# Design review: a minibinder for an Acetobacteraceae lipocalin-like domain-containing protein

Target sequence: MKEKMIGIWRLVQVTARDPEGRIIPSEFGPTPIGTVQFDAERMMAALGDSRPPAAGETRFWVAYTGVWDFDGTVLSTRVDAAHPANRIGTDQVRQVRFEGARVVLQPPLRMVKGVVNHLELAWEKVG

Starting binder, 65 residues: MEELSEEELEEMIVRQLAPWIRAMPPELRRPELFRAYVREYAEDAGFDEEFVERVFERLMRELRR

Here is the predicted structure of the unmutated complex.
Amino acid sequence: MKEKMIGIWRLVQVTARDPEGRIIPSEFGPTPIGTVQFDAERMMAALGDSRPPAAGETRFWVAYTGVWDFDGTVLSTRVDAAHPANRIGTDQVRQVRFEGARVVLQPPLRMVKGVVNHLELAWEKVG
Amino acid sequence: MEELSEEELEEMIVRQLAPWIRAMPPELRRPELFRAYVREYAEDAGFDEEFVERVFERLMRELRR
């Protein structure tokens, strides 16, 4: 189970949908970038928007590390370092689906600026 | 703008999460994961752990119906 996740993965797509299934803009923008790495015990991820931010704003990005587990469907990480820092000490839970050479990670529902988001992040293995 | 009472906000979160959880595969409908779902739903609002626990308890009652 865990062996399928071990390696280095590149973020290739983020899809955000509203509760009616309509595609909506994500915080990661149209050209997201990111890397996640899993070894036998720990994972680390950094990902964000590749675009320059609007004047007066900062570029959207997130990162976290921690000890992870995977049972074939549920990926969980006990976070011990993060940006933004409010994730430190939490468990991050993602549903996992394999699609050919891609793995799709789906976080729980999130409220973002008053809009409920269903996110899927697609990753391709690069090493 | 009129603010929701704390109870109204808790009920709203449950109303959003319960049907989503019911639609999940069984592996994701395990109660030990539900607090993480509540935390992530409201992550940007910065609710404390007491609020998360109250929402979790309401969610469990709703899912048993």
């Amino acid at each position: 189970m865990k062996e399928k996740m071990i390696g280095i993965w590149r973020l290739v797509q983020v899809t955000a949908r509203d509760p009616e299934g309509r595609i909506i803009p994500s915080e990661f923008g149209p050209t997201p970038i990111g890397t996640v790495q899993f070894d036998a015990e720990r994972m680390m991820a950094a990902l964000g928007d590749s675009r320059p931010p609007a004047a007066g704003e900062t570029r959207f990005w997130v990162a976290y590390t921690g000890v992870w587990d995977f049972d074939g469907t549920v990926l969980s990480t006990r976070v011990d370092a993060a940006h933004p820092a409010n994730r430190i000490g939490t468990d991050q839970v993602r549903q996992v689906r394999f699609e050919g050479a891609r793995v799709v990670l789906q976080p729980p529902l999130r409220m973002v600026k008053g809009v409920v988001n269903h996110l899927e992040l697609a990753w391709e293995k690069v090493g | 703008m009129e603010e929701l009472s704390e109870e109204e906000l808790e009920e709203m979160i449950v109303r959003q999460l319960a049907p989503w959880i019911r639609a999940m595969p069984p592996e994701l409908r395990r109660p030990e994961l539900f607090r993480a779902y509540v935390r992530e739903y409201a992550e940007d609002a910065g609710f404390d752990e007491e609020f998360v626990e109250r929402v979790f308890e309401r969610l469990m009652r709703e899912l048993r119906r």

The site on this lipocalin-like protein combines hydrophobic and charged surfaces. Binder helices 1 and 2 cover target Pro108, Leu109, Met111 and Val116, while their connecting loop and the start of helix 2 reach target Thr73, Val74 and Val93. Acidic residues on helix 2 face target Arg87, Arg94 and Arg110. Every structure and binding outcome here is computed rather than measured.

## Helix 2 and the connecting loop

The predicted grip of the R30D/E40W mutant loosens relative to the starting design, and it has no reliable bound pose. Binder Arg30 originally forms a salt bridge with target Asp71, and binder Glu40 with target Arg94 and Arg110. Removing these charge pairs plausibly explains the loss, though their shares cannot be separated.

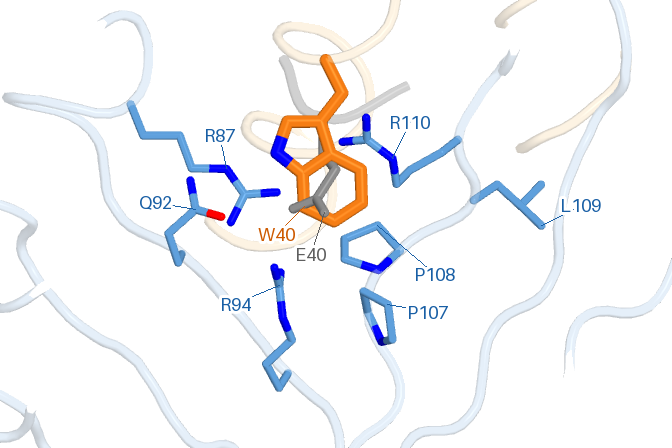
E40W laid onto the earlier pose near target Arg94, Pro108 and Arg110, with the old side chain gray, the new one orange and target residues blue. Dashes in these pictures mark polar contacts in a single prediction; the text follows the consensus of the predictions, so the two can differ.

E27K/E40L, placed in the starting design, shifts modelled binding unfavorably and leaves the binder's position uncertain. Binder Glu27 originally rests on target Thr73. Leucine at position 40 could offer packing but cannot pair with arginines, which may be the cost.

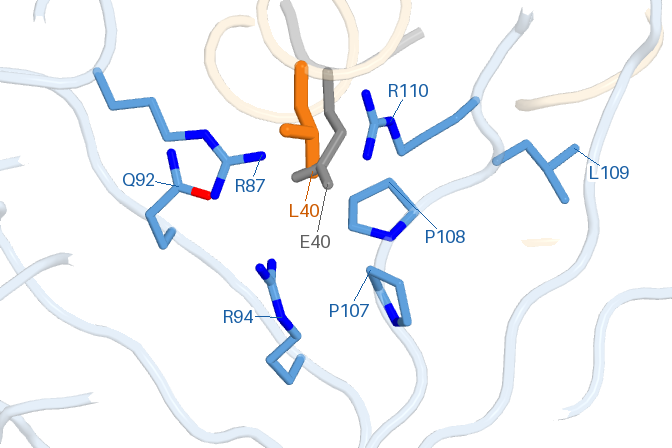
E40L beside target Arg94, Pro108 and Arg110.

The Y37F/E40K change seems to hurt predicted binding, again without a dependable pose. Binder Tyr37, which lies against target Pro108, loses only its hydroxyl, whereas Lys40 brings positive charge to a position facing arginines. Losing Glu40 is the common thread so far, but no mutant isolates it.

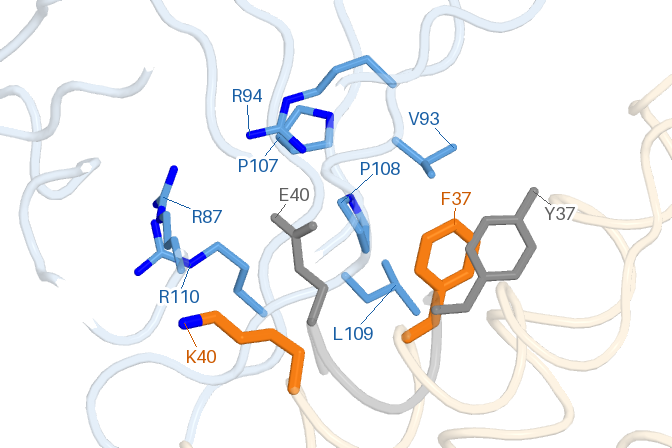
Y37F/E40K with target Val93, Arg94, Pro108 and Arg110.

Consider L33F/Y41F, which greatly improves computed binding and becomes the current lead. Binder Phe33 keeps leucine's contacts with target Val74 and Val93. Binder Phe41, like tyrosine, sits against target Leu109, Met111 and Val116 and makes a backbone hydrogen bond to Met111. A larger side chain at 33 and a less polar ring at 41 may suit these hydrophobic patches, though neither can be credited alone.

Elsewhere, binder Met12 gains contact with target Met111. Binder Pro25 replaces Leu28 against target Thr73, and binder Glu43 packs against target Arg110 as binder Glu40 lets go of it.

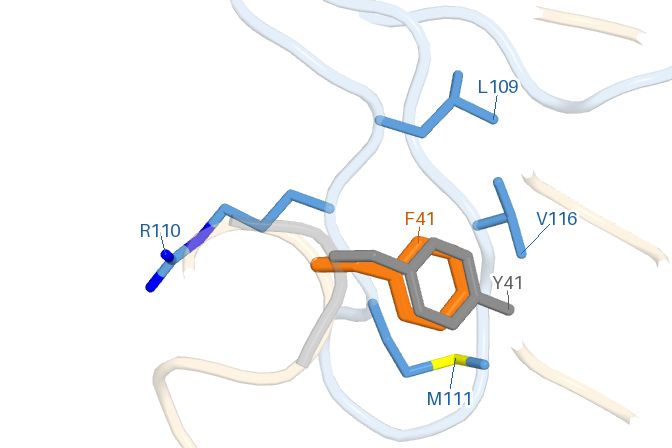
Y41F among target Leu109, Arg110, Met111 and Val116.

## The surface around target Leu109 and Val116

The model says Q16W weakens the interface relative to the current lead. Binder Trp16 retains glutamine's contact with target Val116 and also reaches target Pro19, but binder Glu43 loses packing against target Arg87 and Arg110. The bulky ring may shift how the binder sits.

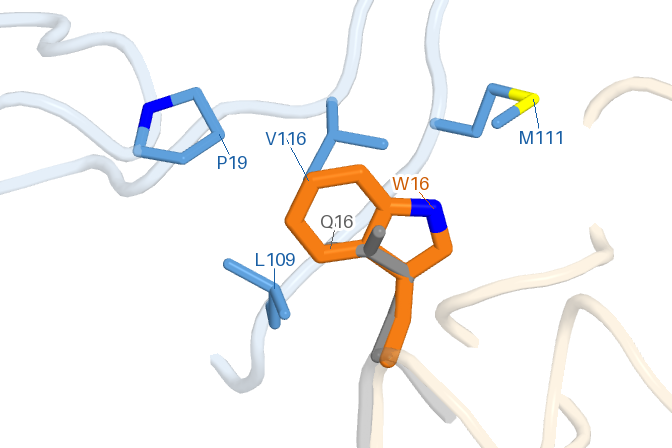
Q16W near target Pro19, Leu109, Met111 and Val116.

With Q16S/W20R, interaction is expected to be strongly disfavored, and no trustworthy pose emerges. In the current lead, binder Trp20 covers target Pro108 and Leu109, and binder Gln16 meets target Val116. A charged side chain and a shorter one probably cover this nonpolar surface poorly.

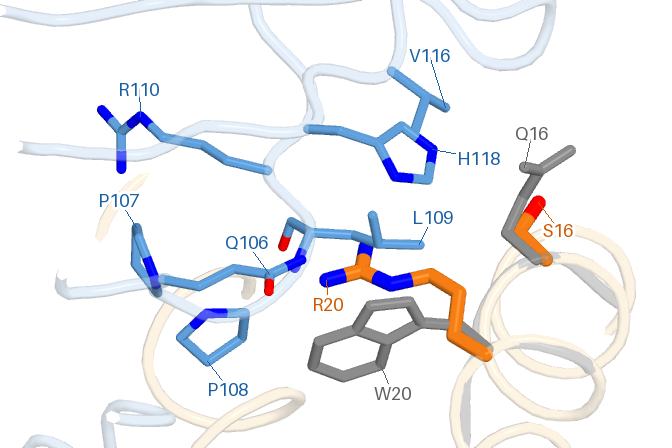
Q16S/W20R laid onto the earlier pose near target Pro108, Leu109 and Val116.

The modelled grip of the L17I mutant loosens sharply, leaving its placement unresolved. Binder Leu17 normally touches target Leu109. Isoleucine is similarly hydrophobic but branches closer to the backbone, so shape or helix preference probably matters here.

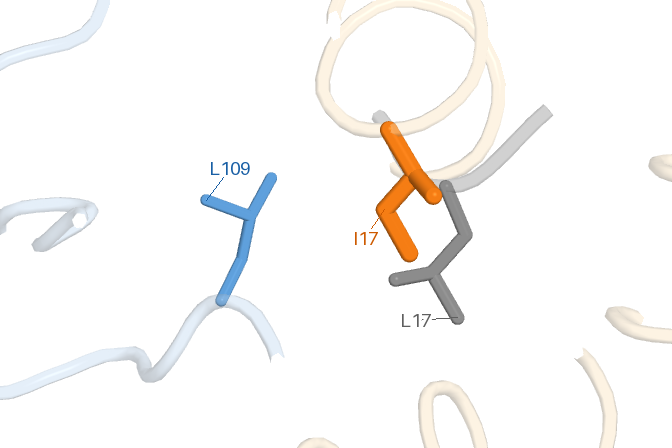
L17I beside target Leu109.

F41L, placed in the current lead, shifts predicted binding far downward and yields no convincing complex. Leucine remains hydrophobic, but apparently cannot replace a broad ring across target Leu109, Met111 and Val116.

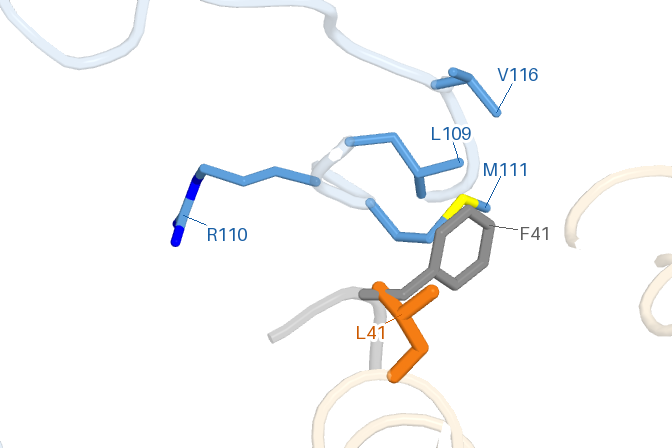
F41L with target Leu109, Met111 and Val116.

## Charged and aromatic positions along helix 2

The E43S change seems to hurt computed binding badly. Binder Glu43 forms salt bridges with target Arg87 and Arg110, whereas serine manages only a hydrogen bond to Arg110. Binder Pro25 and Glu27 also lose their target contacts, suggesting that this charge pairing helps seat the loop too.

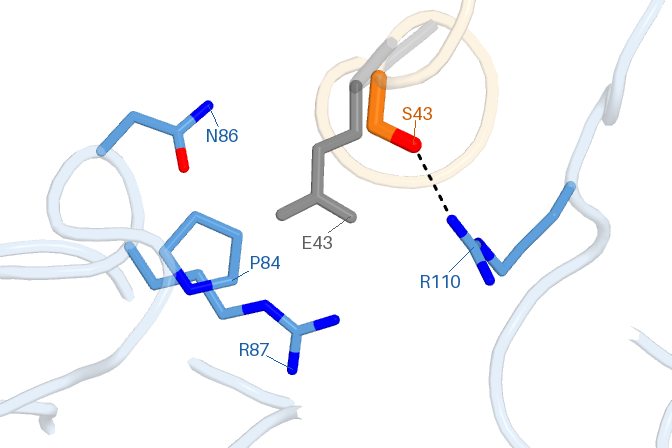
E43S near target Pro84, Asn86, Arg87 and Arg110.

Consider R39A, which greatly worsens predicted binding and gives no settled pose. Binder Arg39 only grazes target Thr90, so direct contact does not explain a loss this large.

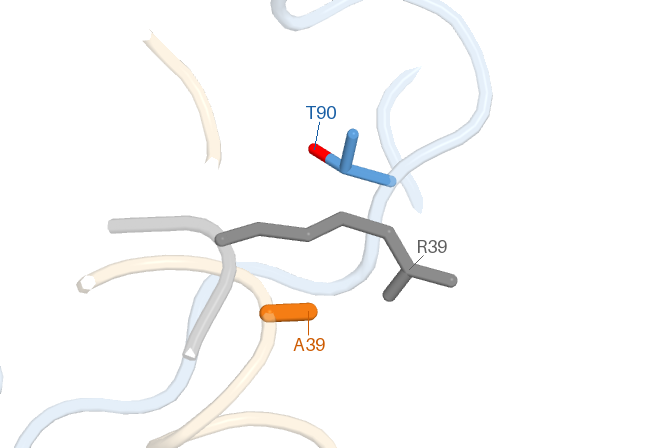
R39A beside target Thr90.

The model says F41N severely weakens the interface, and it cannot place the binder reliably. A small polar amide seems a poor match for target Leu109, Met111 and Val116. Together with the leucine result, this points to a need for an aromatic ring.

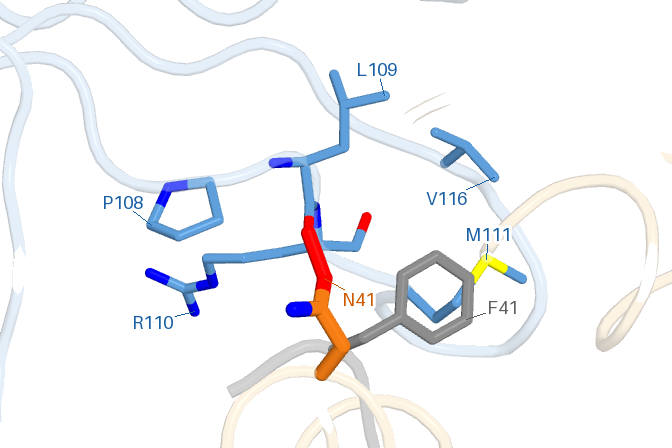
F41N among target Pro108, Leu109, Met111 and Val116.

Under P25S/Y37S, interaction is predicted to be heavily disfavored, with the bound arrangement in doubt. In the current lead, binder Pro25 rests on target Thr73 and Gln95, and binder Tyr37 on target Val93 and Pro108. Serines offer less packing surface and may make the loop more flexible; either substitution could be responsible.

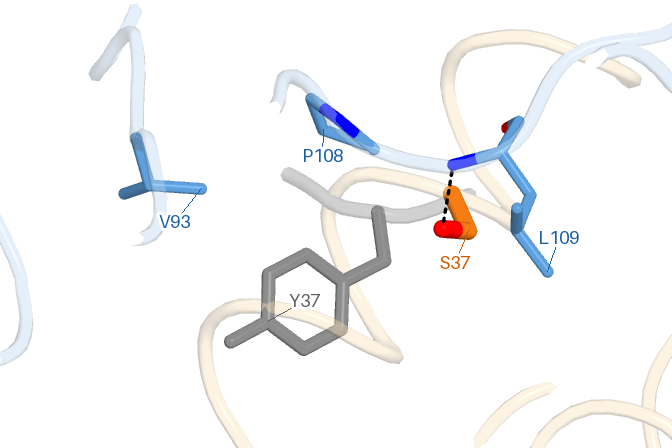
Y37S near target Val93, Pro108 and Leu109.

The computed grip of the Y37N/E43K mutant loosens greatly, and no clear pose remains. It removes the ring against target Val93 and Pro108 and reverses the charge facing target Arg87 and Arg110. Lost packing and repulsion are both plausible causes.

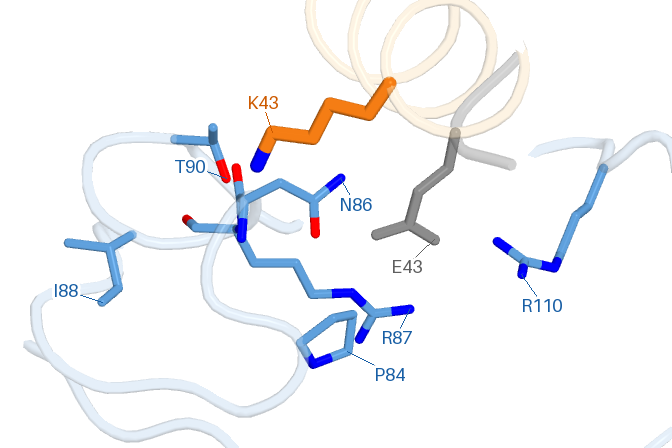
E43K laid onto the earlier pose near target Arg87 and Arg110.

## The edges of the interface

E32R shifts predicted binding very favorably and joins L33F/Y41F in the current lead. Neither glutamate nor arginine at binder position 32 touches the target steadily. Binder Glu43 loses packing against target Arg87, and binder Asp44 loses its salt bridge to target Arg110, so the contacts do not explain the gain. An effect on the binder's own charge balance is possible.

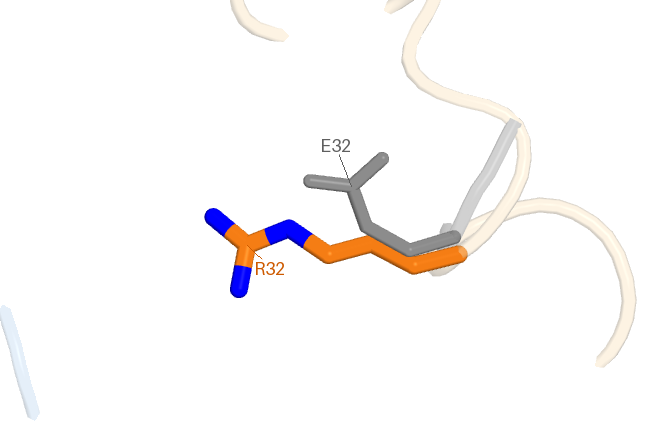
E32R, with no target residue close enough to be drawn.

The E2F/D44E change seems to do little to modelled binding and is not kept. Binder position 2 has no lasting target contact either way. Binder Glu44, like aspartate, touches target Val112 and hydrogen-bonds to the backbone of target Lys113. It adds packing against Lys113 but remains near the like charge of target Glu27.

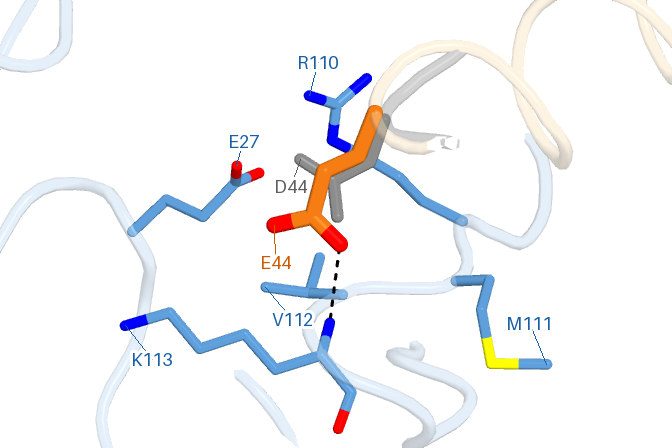
D44E with target Glu27, Val112 and Lys113.

Consider Q16I/D44E, which worsens predicted binding. Binder Ile16 preserves the contact with target Val116, binder Glu44 again adds packing against target Lys113, and binder Glu40 and Phe41 both gain contact with target Arg110. These contacts offer no clear reason for the decline.

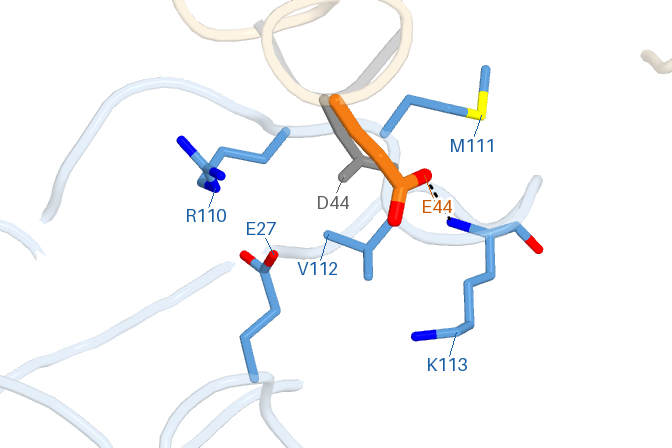
D44E near target Glu27, Arg110, Val112 and Lys113.

The model says R39N greatly weakens the interface. In the current lead, binder Arg39 lies against target Thr90; asparagine loses that contact, although binder Glu43 regains packing against target Arg87. Since alanine also fares badly, arginine's length or charge probably matters.

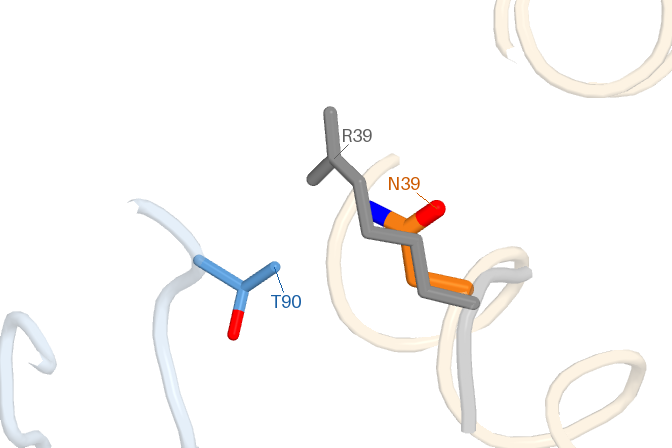
R39N beside target Thr90.

With E2F/Q16I, interaction is expected to be essentially unaffected, and the current lead stands. Binder Phe2 makes no steady contact, while binder Ile16 meets target Val116 as glutamine does. A new hydrogen bond from binder Glu43 to target Asn86 brings no evident benefit. Q16I and D44E thus each appear tolerated alongside E2F, yet are unfavorable together.

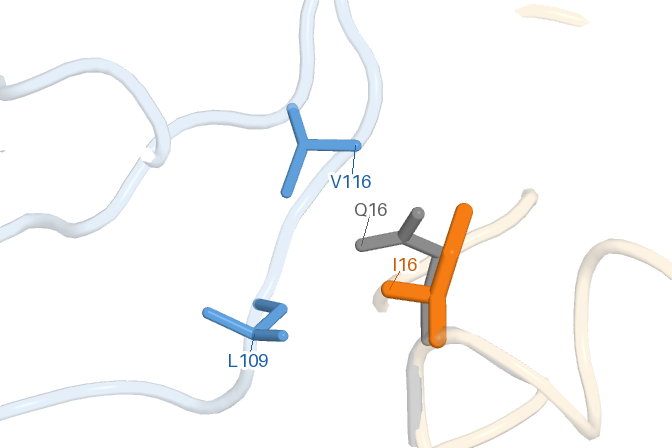
Q16I near target Leu109 and Val116.

## The whole interface

The best design overall carries E32R/L33F/Y41F. It is predicted to bind far better than the starting design, with a confidently modelled interface.

Its sequence: MEELSEEELEEMIVRQLAPWIRAMPPELRRPRFFRAYVREFAEDAGFDEEFVERVFERLMRELRR

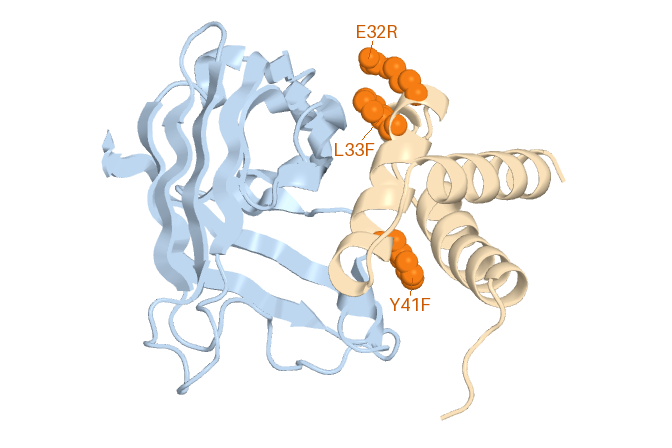
The final complex, with the target pale blue, the binder pale orange and the E32R/L33F/Y41F side chains as orange spheres.

The predictions favor a binder that covers both hydrophobic patches. Phe33 against target Val74 and Val93 and Phe41 against target Leu109, Met111 and Val116 are supported as a pair, and position 41 appears to need its ring. Binder Leu17 is preferred over isoleucine. Binder Trp20, Pro25 and Tyr37 look worth keeping, although that evidence comes only from double mutants.

Around this core, the predictions favor acidic side chains facing the target's arginines, most clearly binder Glu43 and probably Glu40. They also favor arginine at binder positions 32 and 39, despite little direct contact. They argue against tryptophan at 16, smaller nonaromatic residues at 41, short neutral residues at 39, and removing or reversing the negative charges that face target Arg87, Arg94 and Arg110.